Side-chain edits in a minibinder against bacterial ureidoglycolate hydrolase

The target is ureidoglycolate hydrolase, a bacterial enzyme. Its binding site is formed largely by loops and offers both exposed backbone and hydrophobic side chains.

Target sequence: MQKFVLRCEPLTEENFSPFGYIVRDFAYVAPKLVIGEVVRNRMRVRRVKEVEWVSAHYDGEQIIFPCEPVPTIFVVAPPSERPSLKNFRAFLSEGEIGICLALGVWHTPPIPVDREHALYENAQGSQWHDHTFEFHLPSELNAILCVEYLRTENLSD

Starting binder, 65 residues: MSKFLNKIRYDSKNTRPFNVTVDGEKFRIEPDDDGKTLTILDVEAELTPTQIFKLMLAIKKELSK

Modelled complex:
């Protein structure tokens, strides 16, 4: 089984723009386009180093924002009928910003870095459960995604 | 077939009616009077997940113009 390694890039507006946009204040934003209504909840998410499942929501956008400052890795790939391993990218947030995933962007749950679990605010369409593509990398591609953490300000050492 | 609602949450206060085409079928999109919803008209047949995705992409593209 292939272990496809992703190295983290800084989460910036420029770097993230193919996948959506950065969210700086959860209280004043909502998904701009969703089937049904906007719903909000909290997700308790576990730290992982390997990912087997990726998802894409075809009902609309999804906002993910940390409930408290926590360094977070966001793993995403552009919309497609079928995900390709080489199109996945990993972005490291220092913990004070979130993201909005554009329609159809492939993604994993957020990955907290410095703790075993973290809480994330979530806003998405009320019909998301019935409008999600799911893709199991091991069974479909004989592969998994592996995320390596290395802060860019320390790379020159 | 997935369940499909023909109502889309969107800030539609300045949106004019428009059409989109998916796989040769034409769909009419109209803003509701509430300024926060779009309605997809004439969606009587159940759409496949891929058709719903294509429809949502086409709608997003028109709204970006």
């Amino acid at each position: 089984m292939q272990k496809f390694v992703l190295r983290c890039e800084p989460l910036t507006e420029e770097n993230f723009s193919p996948f959506g946009y950065i969210v700086r204040d959860f209280a004043y934003v909502a998904p701009k386009l969703v089937i049904g209504e906007v719903v909000r909840n909290r997700m308790r998410v576990r730290r992982v180093k390997e990912v087997e499942w990726v998802s894409a929501h075809y009902d609309g956008e999804q906002i993910i924002f940390p409930c408290e400052p926590v360094p977070t890795i966001f793993v995403v790939a552009p919309p497609s009928e079928r995900p390709s391993l080489k199109n996945f990218r990993a972005f490291l947030s220092e913990g004070e910003i979130g993201i909005c995933l554009a329609l159809g962007v492939w993604h994993t749950p957020p990955i907290p870095v410095d703790r075993e679990h973290a809480l994330y605010e979530n806003a998405q369409g009320s019909q998301w459960h019935d409008h999600t593509f799911e893709f199991h990398l091991p069974s479909e591609l004989n592969a998994i995604l592996c995320v390596e953490y290395l802060r860019t300000e320390n790379l020159s050492d | 077939m997935s369940k499909f609602l023909n109502k889309i949450r969107y800030d539609s206060k300045n949106t004019r009616p428009f059409n989109v085409t998916v796989d040769g079928e034409k769909f009419r999109i109209e803003p509701d009077d509430d300024g926060k919803t779009l309605t997809i008209l004439d969606v009587e047949a159940e759409l496949t997940p891929t058709q719903i995705f294509k429809l949502m992409l086409a709608i997003k593209k028109e709204l970006s113009k």

All structures and binding outcomes here are computed, not measured. In the starting model, the binder's first strand pairs with the target segment L33 to G36, while its helix lies against target L33, I35, Y58, L103, G104, H131 and F133. Edits always name binder residues. Each variant is built on and compared with the reference, the best design so far, which is initially the starting binder.

1. L5G+F53Y. Binder loop residue L5 rests on target Q127, and helix residue F53 on target Y58, G104 and F133. The computed result is weaker binding. G5 only grazes target I35, while Y53 keeps Y58 and G104 but trades F133 for L103. Removing the leucine side chain or adding a hydroxyl in a nonpolar patch could each be responsible.

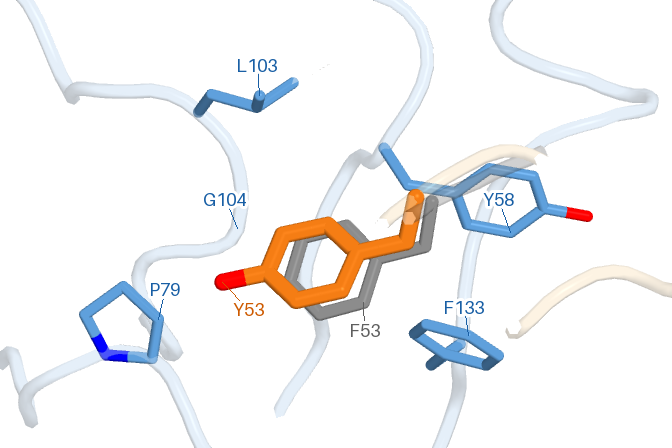
F53Y near target Y58, L103, G104 and F133, with the old side chain gray, the new one orange and target residues blue. Here and below, any dashes link polar atoms that lie close in one sampled model; the description keeps to bonds found in a majority of the models.

2. L5F+L63E. Binder L5 contacts target Q127, and L63, late in the helix, brushes target L33. The variant's predicted affinity decreases. F5 moves onto target I35, and E63 has no lasting partner. Binder K3 and F53 pick up target D130 and L103, but I8 leaves target L33. That lost hydrophobic contact may outweigh the gains.

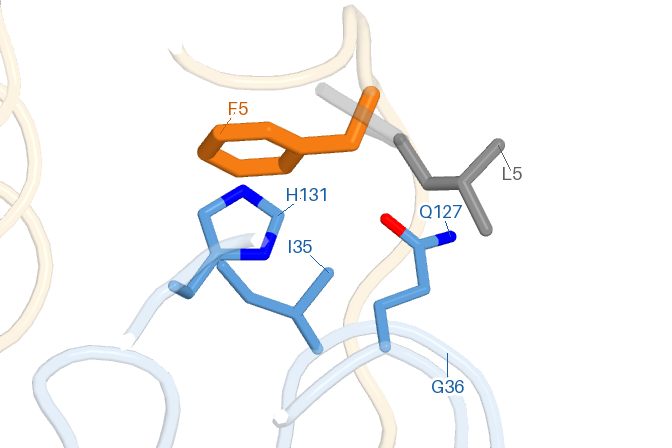
L5F with target I35, G36, Q127 and H131.

3. L5I+F53W. The binder leucine lies on target Q127, and the phenylalanine on target Y58, G104 and F133. The pair is predicted to impair binding. I5 shifts to target I35. W53 keeps Y58 and F133, leaves G104 and reaches target P79, S80 and E81, while binder K54 forms a salt bridge with E81. The broader footprint does not explain the decline, though the bulky indole may fit less snugly.

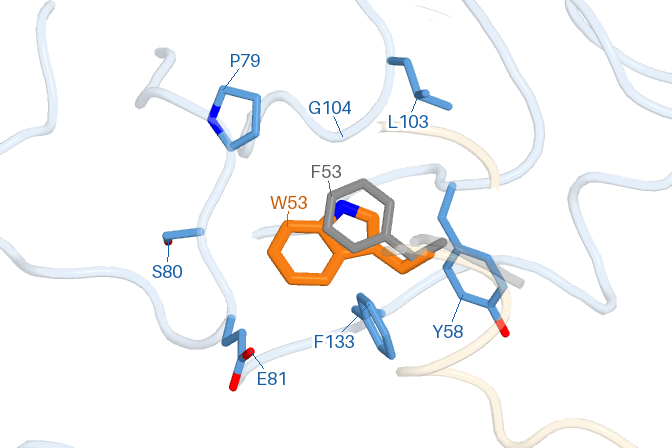
F53W with target Y58, P79, S80, E81 and F133.

4. I8Q+L57G. Binder I8, in the strand, packs against target L33, and L57, in the helix, against target L103. In the model, these edits make the binder much worse, and no reliable bound arrangement emerges. Both remove hydrophobic surface, and glycine also tends to destabilize helices, so either could be the cause.

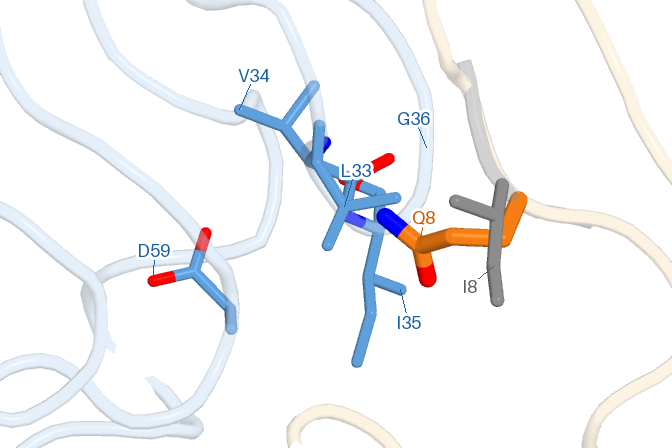
I8Q laid onto the earlier design's pose, with target L33, V34, I35 and G36.

5. M56L+K60A. In the binder helix, M56 spans target L33, I35 and L103, and K60 lies across L33 and L103. Swapping in these residues is expected to leave a far weaker binder. L56 keeps I35 and L103 but exchanges L33 for target D59, and A60 hardly reaches either former partner. Long, flexible side chains may be needed to cover this hydrophobic patch.

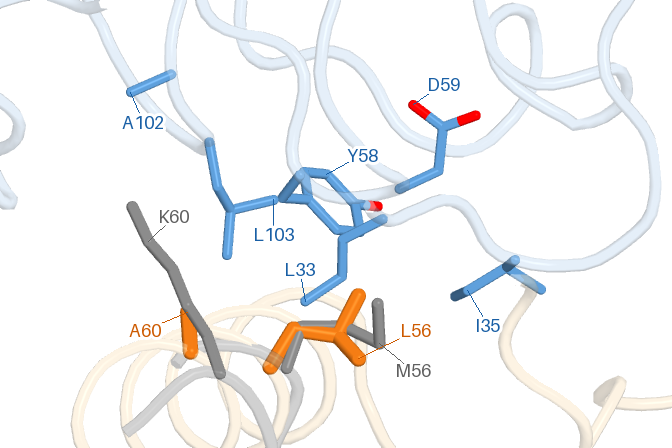
M56L and K60A with target L33, I35, D59 and L103.

6. S2A+F53L. Binder S2, near the N terminus, skims target H131, and F53 sits on target Y58, G104 and F133. The predicted effect is unfavorable. A2 only brushes target Y58 and D130, while L53 retains Y58 and F133 but loses G104. Leucine is hydrophobic but lacks a flat ring, which may matter beside these aromatic partners. The lost serine hydroxyl could also contribute.

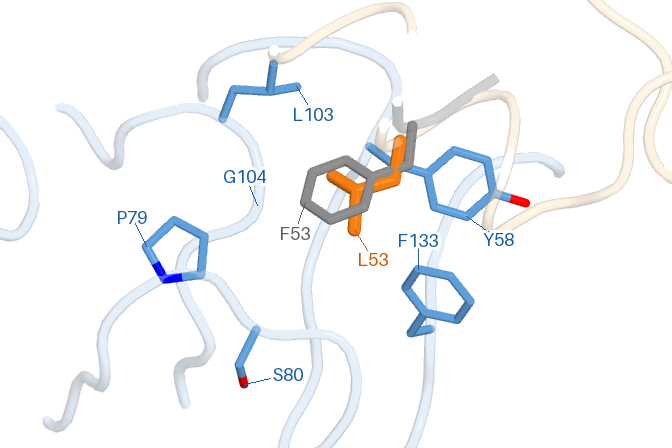
F53L with target Y58, G104 and F133.

7. F53I+K60Q. Binder F53 contacts target Y58, G104 and F133, and K60 contacts target L33 and L103. The calculation gives much weaker binding, with no dependable placement on the target. Isoleucine replaces the ring with a branched side chain less suited to a helix, and glutamine offers a shorter nonpolar stem than lysine. Their effects cannot be separated.

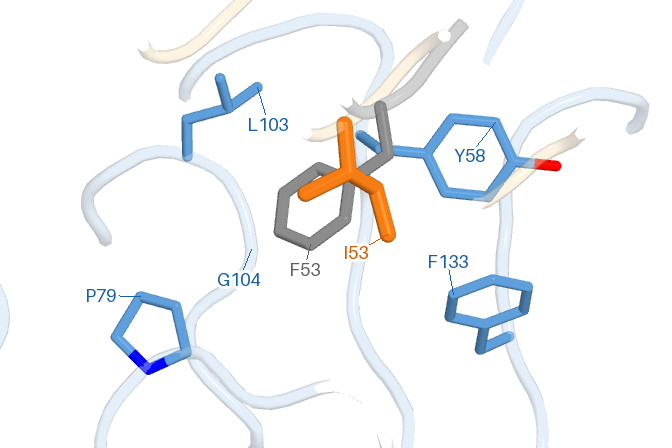
F53I with target Y58, L103, G104 and F133.

8. Y10S+K54N. Binder Y10, just past the strand, packs against target L33, and helix residue K54 is marginally in touch with target E81. Predicted affinity is roughly maintained, and the reference stays. S10 grazes target K32 and L33, and N54 makes no persistent contact. Binder F53 trades target F133 for L103, and K60 loses both its partners. However, binder D11 gains packing and a backbone hydrogen bond with target K32, which may compensate.

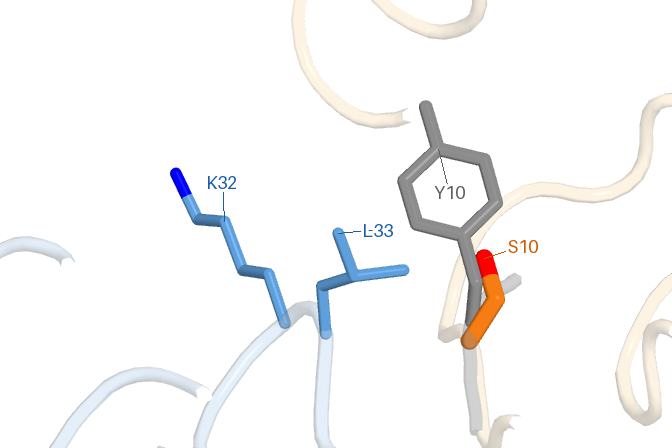
Y10S with target K32 and L33.

9. T50V+M56A. Binder helix residue T50 lightly touches target F133, while M56 covers target L33, I35 and L103. According to the prediction, the pair severely impairs binding, and the complex has no well-defined pose. Alanine is probably too short to fill the space among methionine's hydrophobic partners. This agrees with variant 5, although neither variant changes position 56 alone.

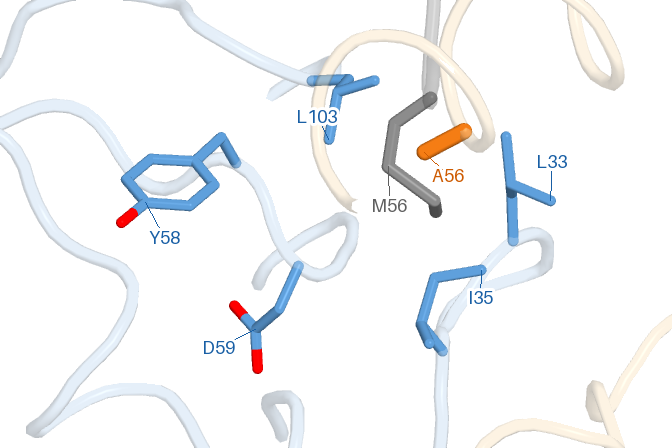
M56A with target L33, I35 and L103.

10. Y10W+L63P. Binder Y10 rests on target L33, which binder L63 only just reaches. The edits make the modelled binder far worse, leaving its position on the target uncertain. Proline lacks a backbone amide hydrogen and may disrupt the end of the helix, while tryptophan may crowd the neighborhood of L33.

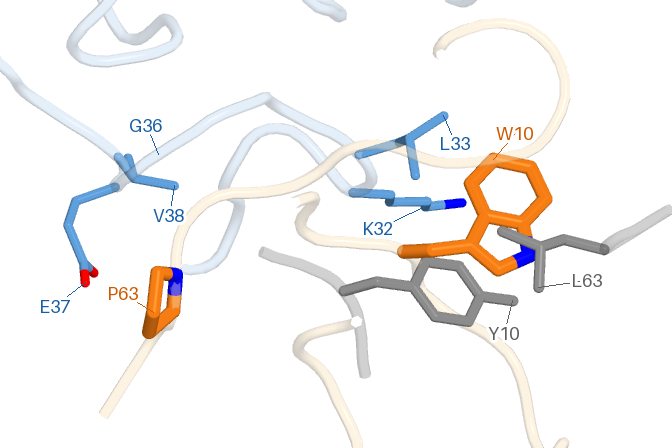
Y10W and L63P laid onto the earlier design's pose, with target K32, L33 and V38.

11. L57I+K60F. Both binder residues contact target L103, and K60 also contacts target L33. The substitutions should, by computation, leave a much weaker binder. I57 adds target P79, F60 turns from L33 toward target E61 and A102, and binder K54 pairs with target E81. Meanwhile, binder P49, I52 and M56 lose target Y58, H131 and L33, respectively. Losses spread along the helix suggest that these stiffer side chains disturb its seating.

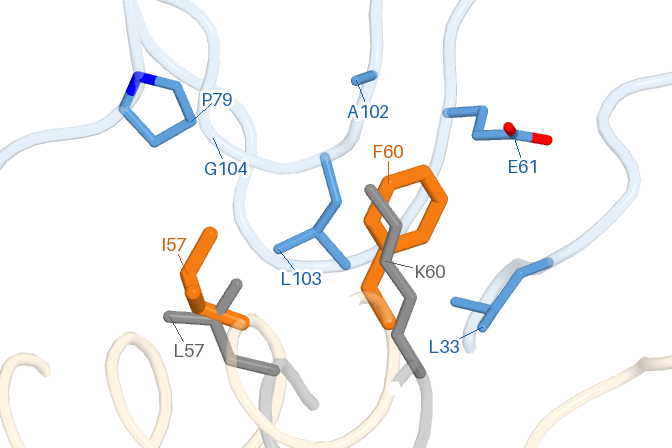
L57I and K60F with target L33, E61, P79, A102 and L103.

12. L57M+K60E. Binder L57 again starts on target L103, and K60 on target L33 and L103. The predicted effect is favorable, and this variant becomes the reference. M57 contacts L103 and target P79, while E60 keeps both of lysine's partners. Binder K54 forms a salt bridge with target E81. Binder F53 gains target S80 and E81 but loses G104, and M56 loses target L33.

The salt bridge and the P79 contact also appear in variants 3 and 11, so they are not sufficient. Unbranched, helix-compatible side chains may allow these gains without unseating the helix, but neither edit can be credited alone.

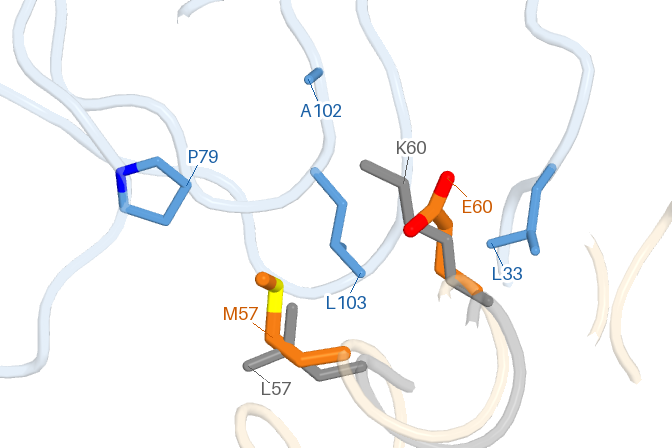
L57M and K60E with target L33, P79, A102 and L103.

13. R9H+I52V. Binder strand residue R9 packs against target V34 and shares a backbone hydrogen bond with it. Helix residue I52 contacts target Y58 and H131. The computed outcome is tighter binding, so both edits join L57M+K60E in the reference. H9 keeps the V34 interactions and adds a backbone hydrogen bond with target G36 and packing on target V38. V52 retains only Y58, and binder M56 regains target L33. The compact imidazole may permit closer strand pairing, and the smaller valine may let the helix settle.

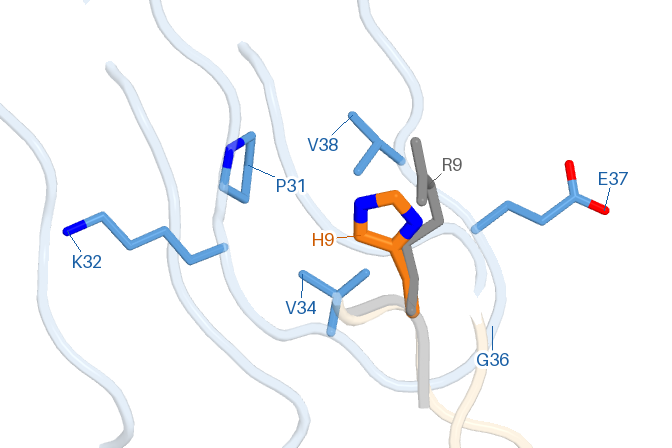
R9H with target V34, G36 and V38.

14. Y10K+F53V. In the updated reference, binder Y10 lies on target L33, and F53 on target Y58 and F133. Predicted affinity falls sharply. K10 merely skims target K32 and L33, V53 keeps both aromatic partners, and binder E60 loses target L103. Valine probably covers those rings less well, and the new lysine brings positive charge near K32. Loss of the tyrosine is a less convincing explanation, given variant 8.

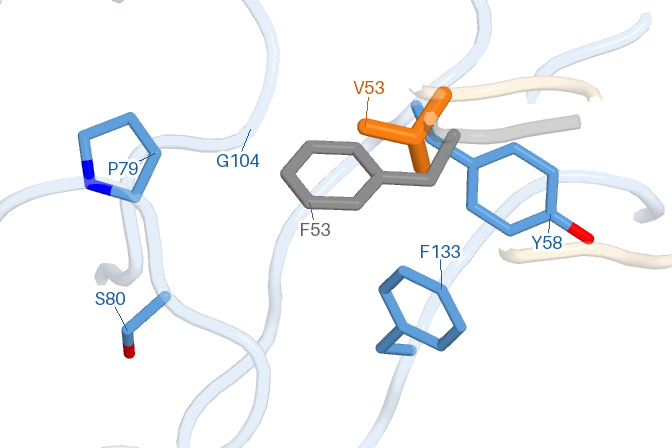
F53V with target Y58, G104 and F133.

15. L5F+I8R. Binder L5 now contacts target I35 and Q127, and I8 contacts target L33. The pair is predicted to impair binding greatly. Neither new residue holds a contact. Binder H9 loses its hydrogen bond to target V34 and its packing on V38, and Y10 leaves target L33. Binder F53 and I59 gain target L103 and L33, respectively. Arginine at a hydrophobic position plausibly loosens the strand, although L5F also features in the weaker variant 2.

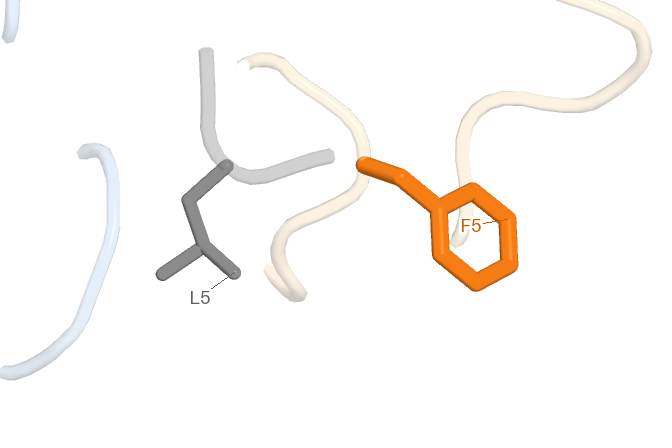
L5F, with the old binder laid onto the new pose and no target residue close enough to be drawn.

16. F4L+F53V. Binder loop residue F4 rests on target I35, and F53 on target Y58 and F133. Together the edits make the binder far worse in the prediction. L4 has no stable contact, while V53 again keeps both partners. This second large decline with F53V suggests that valine suits the position poorly, though the lost I35 contact may add to it.

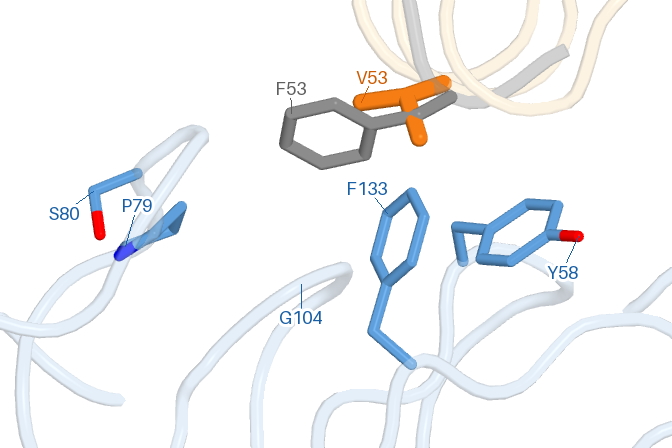
F53V with target Y58, P79 and F133.

17. F53A+L63F. Binder F53 packs against target Y58 and F133, and L63 brushes target L33. The exchange is expected to leave a weaker binder. A53 keeps only Y58, and F63 finds no steady partner. Binder I8 moves from target L33 to I35, V52 gains target H131, and M56 gains target V34. Binder F4 and P49 lose target I35 and Y58, respectively. The decline is milder than in the valine variants, so size alone seems insufficient as an explanation. Alanine's greater helix propensity may help.

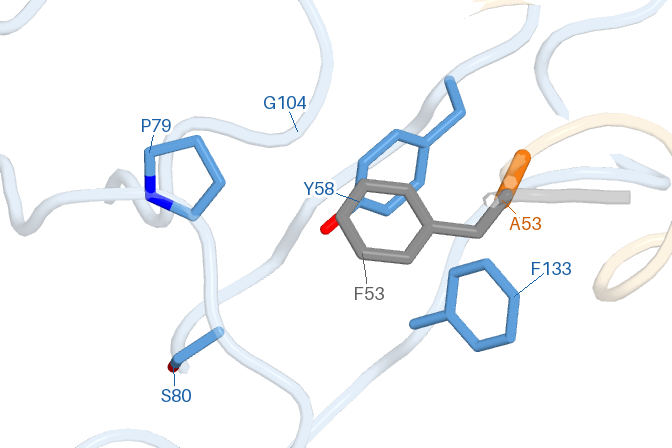
F53A with target Y58, G104 and F133.

18. K7I+I8W. In the binder strand, K7 shares a backbone hydrogen bond with target G36, and I8 packs against target L33. The modelled effect is strongly unfavorable. I7 now contacts L33, while W8 hydrogen-bonds through its backbone to target V34 and packs on V34 and V38. Binder N6 takes over the G36 bond, H9 moves to L33, and Y10 reaches target A30. Binder F4 and L5 lose target I35 and Q127, respectively. The strand appears to slip by one residue, perhaps because tryptophan cannot occupy isoleucine's place.

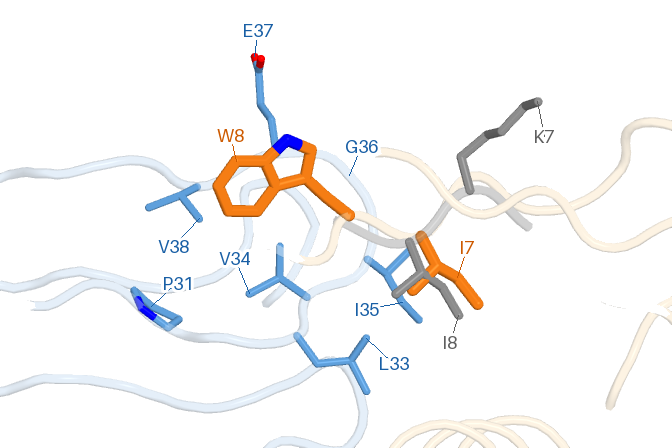
K7I and I8W with target L33, V34, G36 and V38.

The best design overall is variant 13, which carries R9H+I52V+L57M+K60E. It is predicted to bind far better than the starting binder, with a confidently modelled interface.

Final sequence: MSKFLNKIHYDSKNTRPFNVTVDGEKFRIEPDDDGKTLTILDVEAELTPTQVFKLMMAIEKELSK

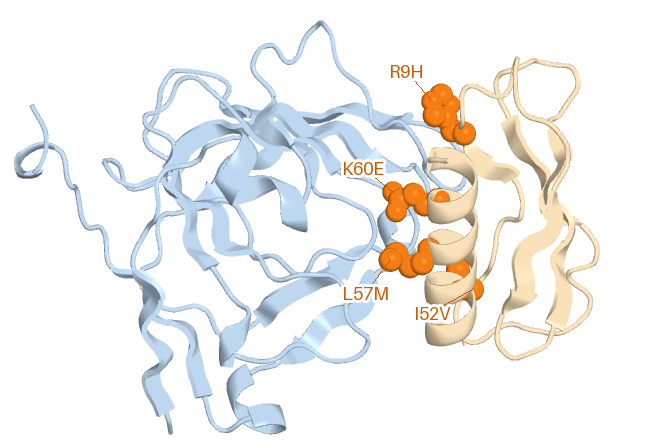
The final complex, with the target pale blue, the binder pale orange and the side chains that differ from the start shown as orange spheres.

Because every variant combines edits, preferences at single positions remain inferences. The predictions favor a binder strand held in register against target V34 and G36 by the backbones of K7 and H9. A medium-sized hydrophobic residue at position 8 covers target L33, and histidine at 9 reaches target V38. Nearby, binder F4 and L5 supply nonpolar contact with target I35, whereas Y10 appears replaceable by serine in at least one setting.

On the binder helix, the predictions favor P49, valine at 52 and phenylalanine at 53 against target Y58, with P49 and F53 also meeting F133. Flexible methionines suit position 56, over target L33, I35 and L103, and position 57, over L103. Glutamate at 60 preserves packing on L33 and L103 despite lying near the like charge of target E61, and binder K54 adds a salt bridge to target E81.

The changes to avoid, on these predictions, are polar or bulky residues at 8, replacement of L5, F53 or M56, glycine or proline in the later helix, and alanine or an aromatic ring at 60. Extra contacts appear to be of little value when they displace the strand or uncover target L33.